The starting design is an antibody Fv set against an ABM domain-containing protein from Lactobacillales.

Target: MIIINVLLKVKEEKREEFLVFVEDLVNKSRQDEGALFYDCLESLDTRNQFMIIENWRDQAAIDKHNATDHLKKFLAEIDPYLSADKELKKVEYQG

Starting design: VH: QVQLKQSDAELVKPGASVKISCKASGYTFTNYLIHWVKQKPEQGLDWIGYIDPDDGTVKYNEKFKDKVTLTADKSSSTASMHLNSLTSEDSAVYFCKRKEPGGSYWGQGTTLTVSS VL: DILMTQSHKFMSTSVGDRVSITCKASQDIVYFLAWYQQKPGRSPKVLIYSGAIRYTGVPDRFTGSGSGTDFTLTISNVQSEDLTDYFCQQDLKRQKTFGVGTKLELK

The predicted pose of the binder on its target:
């Protein structure tokens, strides 16, 4: 199992557009082959700080996800929403 | 079809200023950052900065912050780069680019030659 | 800043050979690496994005591999049109950084 955490810091003036934008990604990504968990959560203490939490069966599932239209669109269009660069952590979990 | 059409090659004298334009078509101009990149012959690529065409915010590579001014005009879907106080070190090909699904789309490049 | 290092500026090969071009990032970029091909006087063209995903229309002889800091572009069955420049770019941060490039030449 592979865990990916994506930290996103969003501009206040773009918040409402971002919520619609990321909801589409989440709904579609949950249906991707090998997606064991996929959700976007907001920090309790820090407004407009979001984390996408992803659990994948294996790297092949991640590669298929990376080739989908919904992830390609997200990566192409996310930058204007952000107040800081995105941060990612990928961890391989023993199963 | 996405297109980034850049202005024609420029031959300018040292000390002058120049404006290089990048006209976008085939997509919603305000949905993507426009990046600018410098390439000298036989050298790597240097990232100059980006502009968000929606609100005009910019970020510059520190190396270029006193050399370059980036602007965008929503009504003409055109991003522009102004270079001031030109020297021979500014002679290069300059590209505009935006992200696309699965990579980046690059303009055709604008050759700037600074010659006395 | 994330420094991108390509260890070889030039590599010699023959048509039909298999060649591997490497790129190292100074920081963990997970899989946010793209490979570009650039012919003289032309704009760069994307071959591989997200470390391993071929861009639409790119021949399957081009393969990307690696993650974290170490990435490889492999060209199997090299064709004469492949004898040109290749460079990597990190795509994690909005400030872009590029490898200096590797020129693939006829042996």
């Amino acid at each position: 199992m592979i865990i990916i955490n994506v930290l996103l810091k969003v501009k206040e003036e773009k918040r409402e557009e971002f919520l619609v934008f990321v909801e589409d990604l989440v709904n579609k990504s949950r249906q991707d082959e090998g997606a064991l968990f996929y959700d976007c959560l907001e920090s309790l203490d820090t407004r407009n700080q979001f984390m996408i939490i992803e659990n994948w069966r294996d790297q092949a599932a991640i590669d298929k996800h990376n080739a989908t239209d919904h992830l390609k669109k997200f990566l192409a269009e996310i930058d204007p929403y952000l107040s800081a660069d995105k941060e990612l952590k990928k961890v391989e979990y023993q199963g | 079809q996405v297109q980034l059409k850049q202005s024609d090659a420029e031959l300018v004298k040292p000390g002058a200023s120049v404006k290089i334009s990048c006209k976008a078509s085939g997509y919603t101009f305000t949905n993507y950052l426009i990046h600018w990149v410098k390439q000298k012959p036989e050298q790597g690529l240097d990232w100059i900065g980006y502009i968000d065409p929606d609100d005009g915010t910019v970020k510059y590579n520190e190396k270029f912050k006193d050399k370059v001014t980036l602007t965008a005009d929503k009504s003409s879907s055109t991003a522009s780069m102004h270079l001031n106080s030109l020297t021979s070190e500014d002679s290069a090909v300059y590209f505009c680019k935006r992200k696309e699904p699965g990579g980046s789309y690059w303009g055709q490049g604008t050759t700037l030659t600074v010659s006395s | 800043d994330i420094l991108m290092t390509q260890s070889h500026k030039f590599m010699s090969t023959s048509v039909g050979d298999r060649v591997s071009i490497t790129c190292k990032a100074s920081q963990d970029i997970v899989y946010f690496l793209a490979w570009y091909q650039q012919k003289p006087g032309r704009s760069p063209k994307v071959l591989i994005y997200s470390g391993a995903i071929r861009y639409t229309g790119v021949p399957d002889r081009f393969t990307g591999s690696g993650s974290g800091t170490d990435f490889t572009l492999t060209i199997s069955n090299v064709q004469s049109e492949d004898l040109t420049d290749y460079f990597c770019q990190q795509d994690l941060k909005r400030q872009k950084t590029f490898g200096v490039g590797t020129k693939l030449e006829l042996k």

Numbering is sequential along each chain, and residues labelled heavy-chain or light-chain are the antibody's. The heavy chain meets target Lys11, Lys14 and the helical stretch from Lys72 to Pro80. The light chain covers the helix around target Asn66, the loop around Asp85 and the following strand.

All structures and binding effects here are model predictions, not experimental findings. Each mutant is made from, and compared with, the best design so far, called the reference.

## Mutant 1

Q: Light-chain Tyr31 packs against target Asn66, and light-chain Tyr49 against target Lys72. With threonine in place of Tyr31 and leucine in place of Tyr49, is affinity gained or lost?

A: Much predicted affinity is lost, and the starting design stays the reference. No reliable pose emerges, perhaps because two broad aromatic surfaces disappear together.

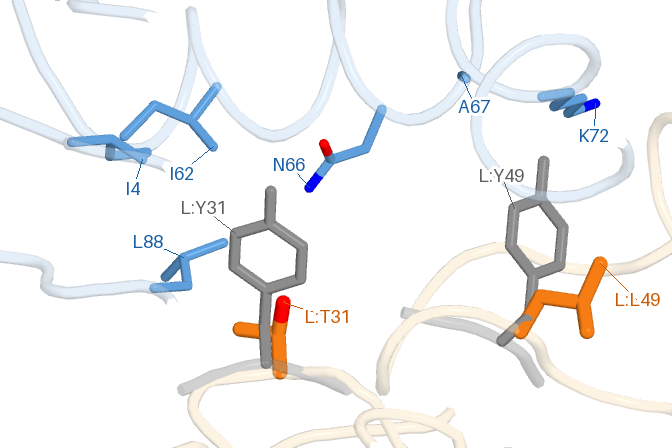
Light-chain Thr31 and Leu49 near target Asn66 and Lys72, with old side chains gray, new ones orange and target residues blue. Throughout, dashed lines are the polar contacts of just the one model drawn; the discussion ignores those that don't recur across predictions.

## Mutant 2

Q: Heavy-chain Asn31 grazes target Glu77 and Pro80, and heavy-chain Asp54 forms a salt bridge with target Lys14. Would aspartate in place of Asn31, phenylalanine in place of Asp54 and glutamate in place of light-chain Tyr49, on target Lys72, strengthen binding?

A: No, predicted binding weakens sharply. Asp31 stays marginal, Phe54 only packs against Lys14, and Glu49 hardly reaches Lys72. The lost charge pair and tyrosine packing may both contribute.

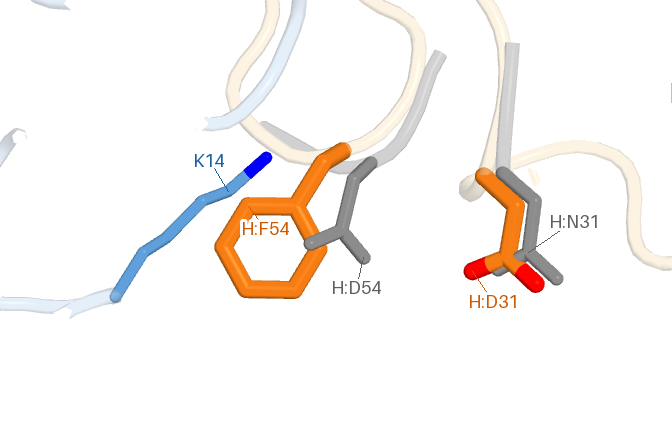
Heavy-chain Asp31 and Phe54, shown with target Lys14.

## Mutant 3

Q: Heavy-chain Pro101 rests on target Lys72 and Ala76. Take tyrosine in place of Pro101, glutamate in place of heavy-chain Asp54 (paired with Lys14) and histidine in place of light-chain Tyr49 (on Lys72). Does this outperform the reference?

A: No, it is predicted to underperform. Tyr101 and His49 keep Lys72, but Tyr101 misses Ala76. Glu54 scarcely touches Lys14, suggesting that side-chain length matters alongside charge.

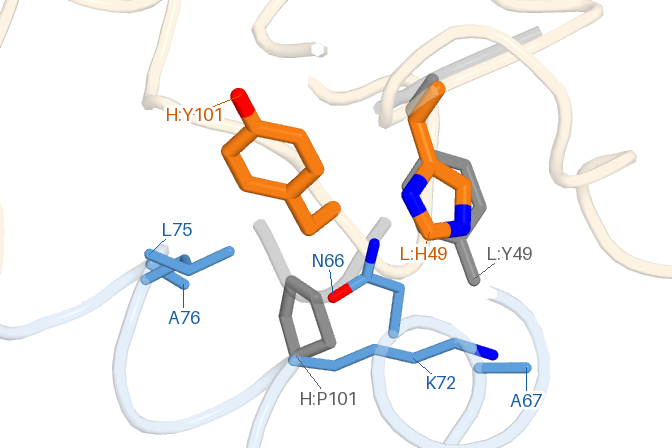
Heavy-chain Tyr101 and light-chain His49 near target Lys72 and Ala76.

## Mutant 4

Q: Suppose the heavy chain has histidine in place of Asp54, the partner of target Lys14, and tryptophan in place of Thr57, which brushes target Lys11. Is it a poorer binder?

A: Yes, a far poorer one in the model. His54 packs against Lys14 without a salt bridge, and Trp57 finds no lasting contact. The added bulk apparently cannot repay the lost charge pair.

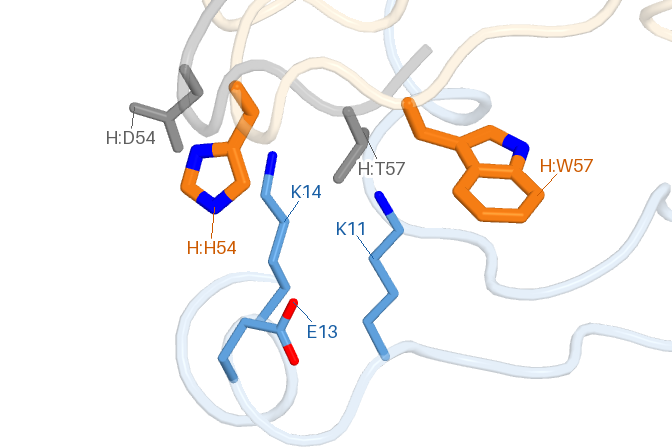
Heavy-chain His54 and Trp57, with target Lys11, Glu13 and Lys14.

## Mutant 5

Q: Consider lysine in place of heavy-chain Glu100, which grazes target Ala76, and arginine in place of light-chain Ile53, which lies against target Asp63, Asn66 and Ala67. Is binding raised, lowered or preserved?

A: Predicted binding is greatly lowered. Lys100 remains peripheral, while Arg53 trades its predecessor's packing for a hydrogen bond to the Asp63 backbone. That patch may prefer a compact nonpolar side chain, though the charge reversal could also hurt.

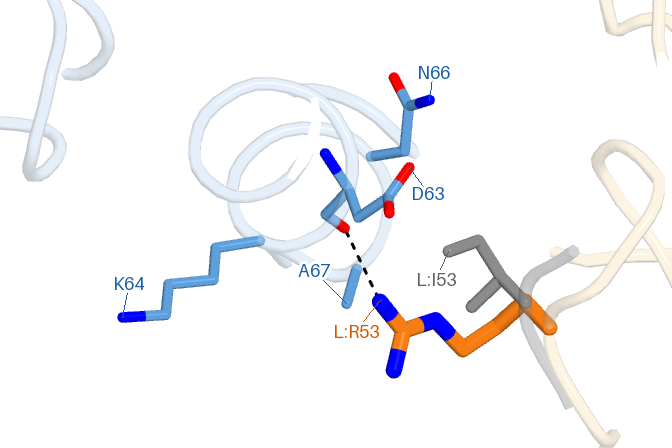
Light-chain Arg53 near target Asp63, Asn66 and Ala67.

## Mutant 6

Q: Heavy-chain Tyr32 packs against target Ala76 and Glu77 and hydrogen-bonds to the latter. Do phenylalanine in place of Tyr32, serine in place of heavy-chain Asp54 (paired with Lys14) and histidine in place of light-chain Ser50 (on target Asn66) strengthen or weaken binding?

A: They are predicted to weaken it. Phe32 keeps the packing but loses the hydrogen bond, Ser54 offers Lys14 only a neutral hydrogen bond, and His50 shifts to target Leu75. The polar losses plausibly outweigh that new contact.

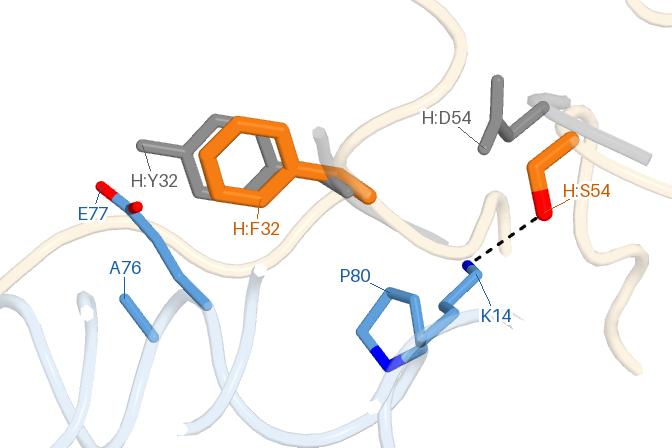
Heavy-chain Phe32 and Ser54, with target Lys14, Ala76 and Glu77.

## Mutant 7

Q: In the light chain, Asp91 brushes target Lys86, the Leu92 backbone hydrogen-bonds to it, and Lys93 lies on target Asp85. Is affinity gained or lost with glutamine in place of Asp91, methionine in place of Leu92 and asparagine in place of Lys93?

A: Predicted affinity falls steeply, and the model cannot place the antibody with confidence. Removing two charges might unsettle this loop, but no contacts are available to show it.

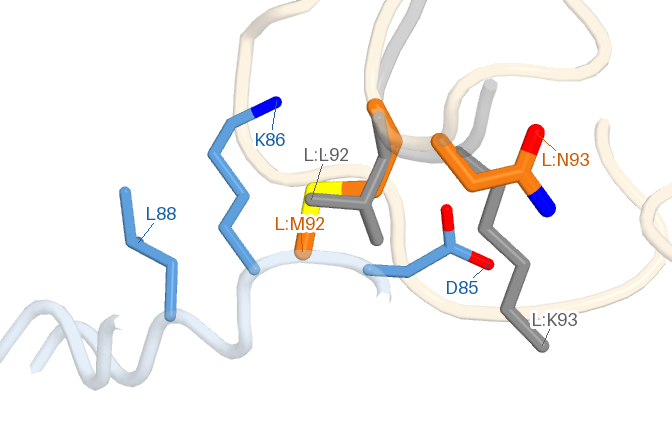
Light-chain Met92 and Asn93 near target Asp85, Lys86 and Leu88.

## Mutant 8

Q: Light-chain Arg94 packs against target Asp79 and Ala84, hydrogen-bonds to the Leu82 backbone and salt-bridges Asp85. Heavy-chain Gly102 just reaches target Lys72. Would asparagine in place of Arg94 and tyrosine in place of Gly102 strengthen binding?

A: No, it is expected to weaken greatly. Tyr102 adds contacts with target Lys72, Lys73 and Ala76, but Asn94 touches only Asp85, without the salt bridge. Arginine's reach and charge seem hard to replace.

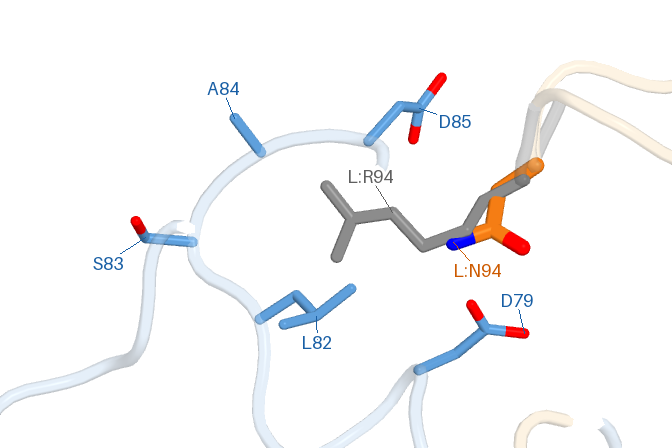
Light-chain Asn94 near target Asp79, Leu82, Ala84 and Asp85.

## Mutant 9

Q: In the light chain, Val30 lies on target Leu88 and Lys90, Tyr31 touches Asn66, and the Leu92 backbone bonds to Lys86. With phenylalanine in place of both Val30 and Tyr31, and tyrosine in place of Leu92, does the mutant outperform the reference?

A: Yes, it is predicted to outperform, and it becomes the reference. Phe30 adds target Lys89 and Phe31 adds Leu75. Tyr92 keeps the backbone bond, packs against Lys86 and Leu88, and hydrogen-bonds to the Leu88 backbone. Aromatic rings probably suit these leucines and the nonpolar stems of the lysines, though no single replacement can be credited.

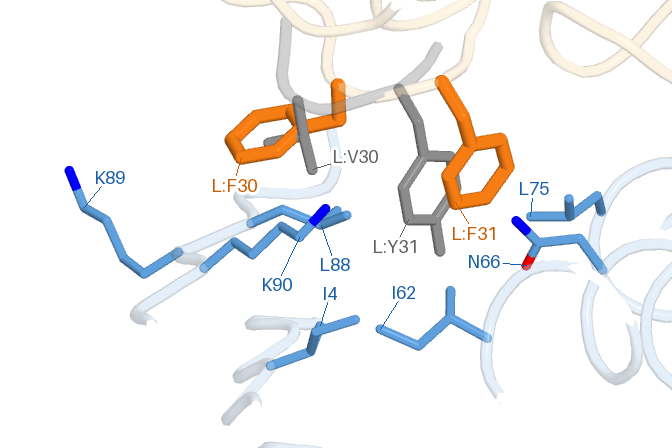
Light-chain Phe30 and Phe31 near target Asn66, Leu75, Leu88 and Lys90.

## Mutant 10

Q: Suppose there is proline in place of heavy-chain Leu33 (on target Asp79 and Pro80), alanine in place of light-chain Phe31 (on Asn66 and Leu75) and arginine in place of light-chain Lys93 (on Asp85). Is this a poorer binder?

A: Yes, much poorer by prediction. Arg93 keeps Asp85, but Pro33 retains only Pro80 and Ala31 loses steady contact. Heavy-chain Lys99 also loses its salt bridge to Asp79, although light-chain Lys96 gains one. Reduced packing is a likely cause.

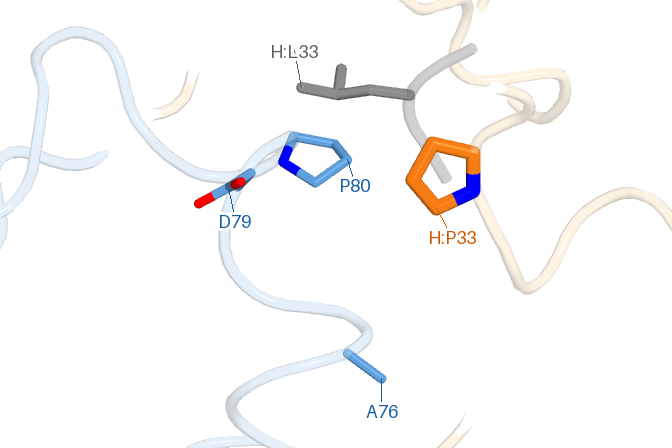
Heavy-chain Pro33 near target Ala76, Asp79 and Pro80.

## Mutant 11

Q: Consider lysine in place of heavy-chain Leu33, on target Asp79 and Pro80, and valine in place of light-chain Arg94, which grips the target's Asp85 loop. Is binding raised, lowered or preserved?

A: Computed binding drops sharply, with no dependable pose. Valine cannot make arginine's side-chain polar bonds, and lysine may suit Pro80 less well than leucine does.

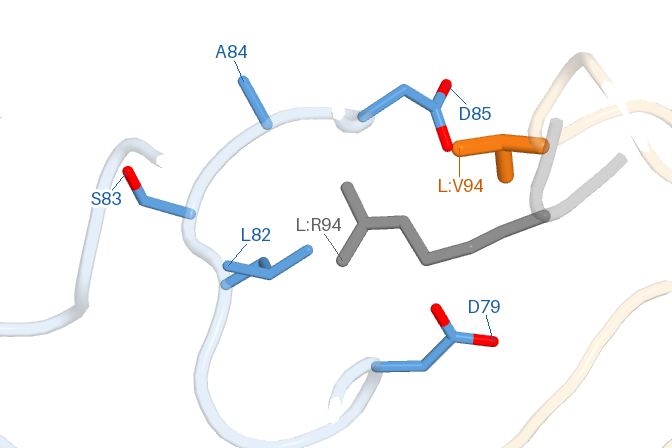
Light-chain Val94, laid onto the reference's pose, near target Asp79, Leu82 and Asp85.

## Mutant 12

Q: Light-chain Phe30 covers target Leu88 to Lys90, and light-chain Phe32 contacts target Leu75, Lys86 and Leu88. Do aspartate in place of Phe30 and asparagine in place of Phe32 strengthen or weaken binding?

A: They are predicted to weaken it severely, and the pose becomes uncertain. Small polar groups presumably cover the leucines poorly, even with lysines nearby to attract aspartate.

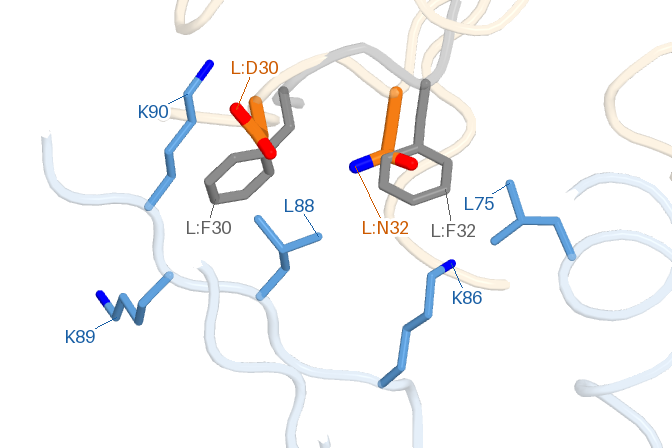
Light-chain Asp30 and Asn32, with target Leu75, Lys86, Leu88 and Lys90.

## Mutant 13

Q: Heavy-chain Asp52 salt-bridges target Lys11 and Lys14, while light-chain Phe30 and Tyr92 flank target Leu88. Is affinity gained or lost with serine in place of Asp52, methionine in place of Phe30 and alanine in place of Tyr92?

A: The predicted loss is large, and no trustworthy pose is found. Removing a charged anchor and two rings together could explain it.

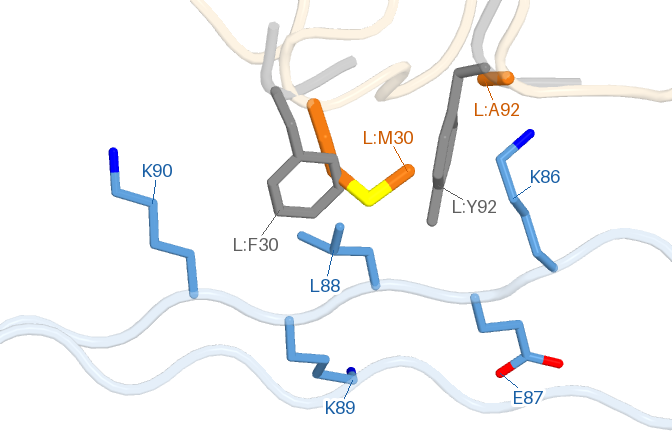
Light-chain Met30 and Ala92 near target Lys86, Leu88 and Lys90.

## Mutant 14

Q: Heavy-chain Asn31 grazes target Glu77 and Pro80, and light-chain Ile53 rests on target Asn66 and Ala67. Would lysine in place of Asn31 and leucine in place of Ile53 strengthen binding?

A: Yes, predicted binding gets stronger, and this mutant becomes the reference. Lys31 forms a salt bridge with Glu77, while Leu53 preserves the packing. The new charge pair is a plausible reason, though neither replacement is tested alone.

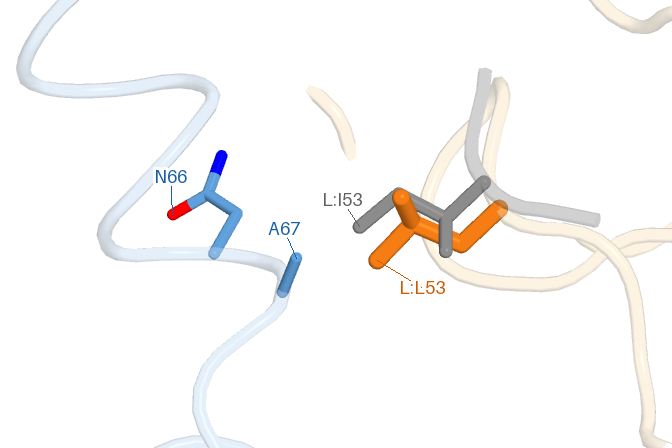
Light-chain Leu53 beside target Asn66 and Ala67.

## Mutant 15

Q: Take lysine in place of heavy-chain Glu100 (grazing target Ala76), leucine in place of light-chain Tyr92 (on Lys86 and Leu88) and threonine in place of light-chain Lys93 (on Asp85). Does this outperform the reference?

A: No, it underperforms in the model. Lys100 stays marginal and Thr93 still touches Asp85, but Leu92 keeps only the backbone bond to Lys86. Losing tyrosine's packing and its bond to Leu88 probably contributes.

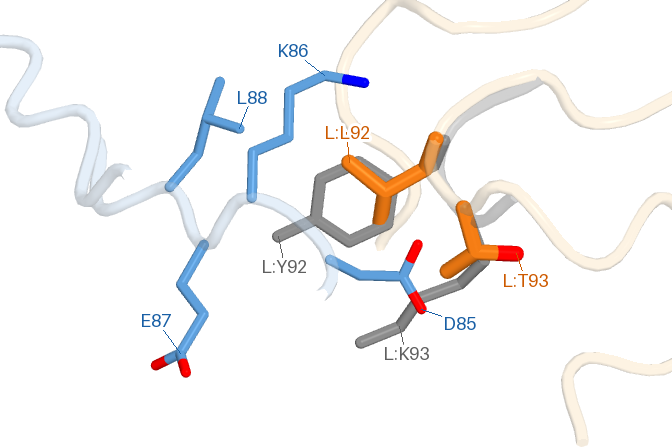
Light-chain Leu92 and Thr93 near target Asp85, Lys86 and Leu88.

## What the target wants

The best design is mutant 14, predicted to bind far better than the start, with a confidently modelled interface. It carries heavy-chain Lys31 and light-chain Phe30, Phe31, Leu53 and Tyr92.

Final design: VH: QVQLKQSDAELVKPGASVKISCKASGYTFTKYLIHWVKQKPEQGLDWIGYIDPDDGTVKYNEKFKDKVTLTADKSSSTASMHLNSLTSEDSAVYFCKRKEPGGSYWGQGTTLTVSS VL: DILMTQSHKFMSTSVGDRVSITCKASQDIFFFLAWYQQKPGRSPKVLIYSGALRYTGVPDRFTGSGSGTDFTLTISNVQSEDLTDYFCQQDYKRQKTFGVGTKLELK

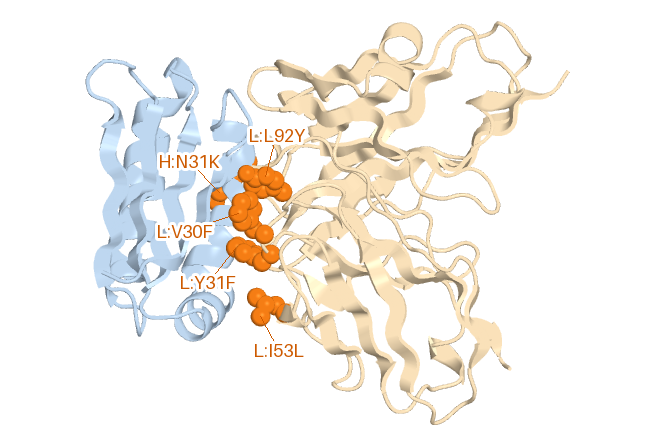
The final complex, with the target pale blue, the antibody pale orange and side chains that differ from the start as orange spheres.

The predictions favor aromatic side chains at light-chain 30, 31, 32 and 92, over target Leu75, Leu88 and their neighbours. They also favor light-chain Tyr49 on target Lys72, and leucine at light-chain 53 and heavy-chain 33.

Around this packing, they favor matched charges: heavy-chain Asp52 and Asp54 for target Lys11 and Lys14, heavy-chain Lys31 for Glu77 (beside the Tyr32 hydrogen bond), heavy-chain Lys99 for Asp79, and light-chain Arg94 for Asp85.

The predictions argue against trading those rings for small or polar residues, or giving up salt bridges for bulk. Because every mutant combines replacements, each single-position preference remains an inference.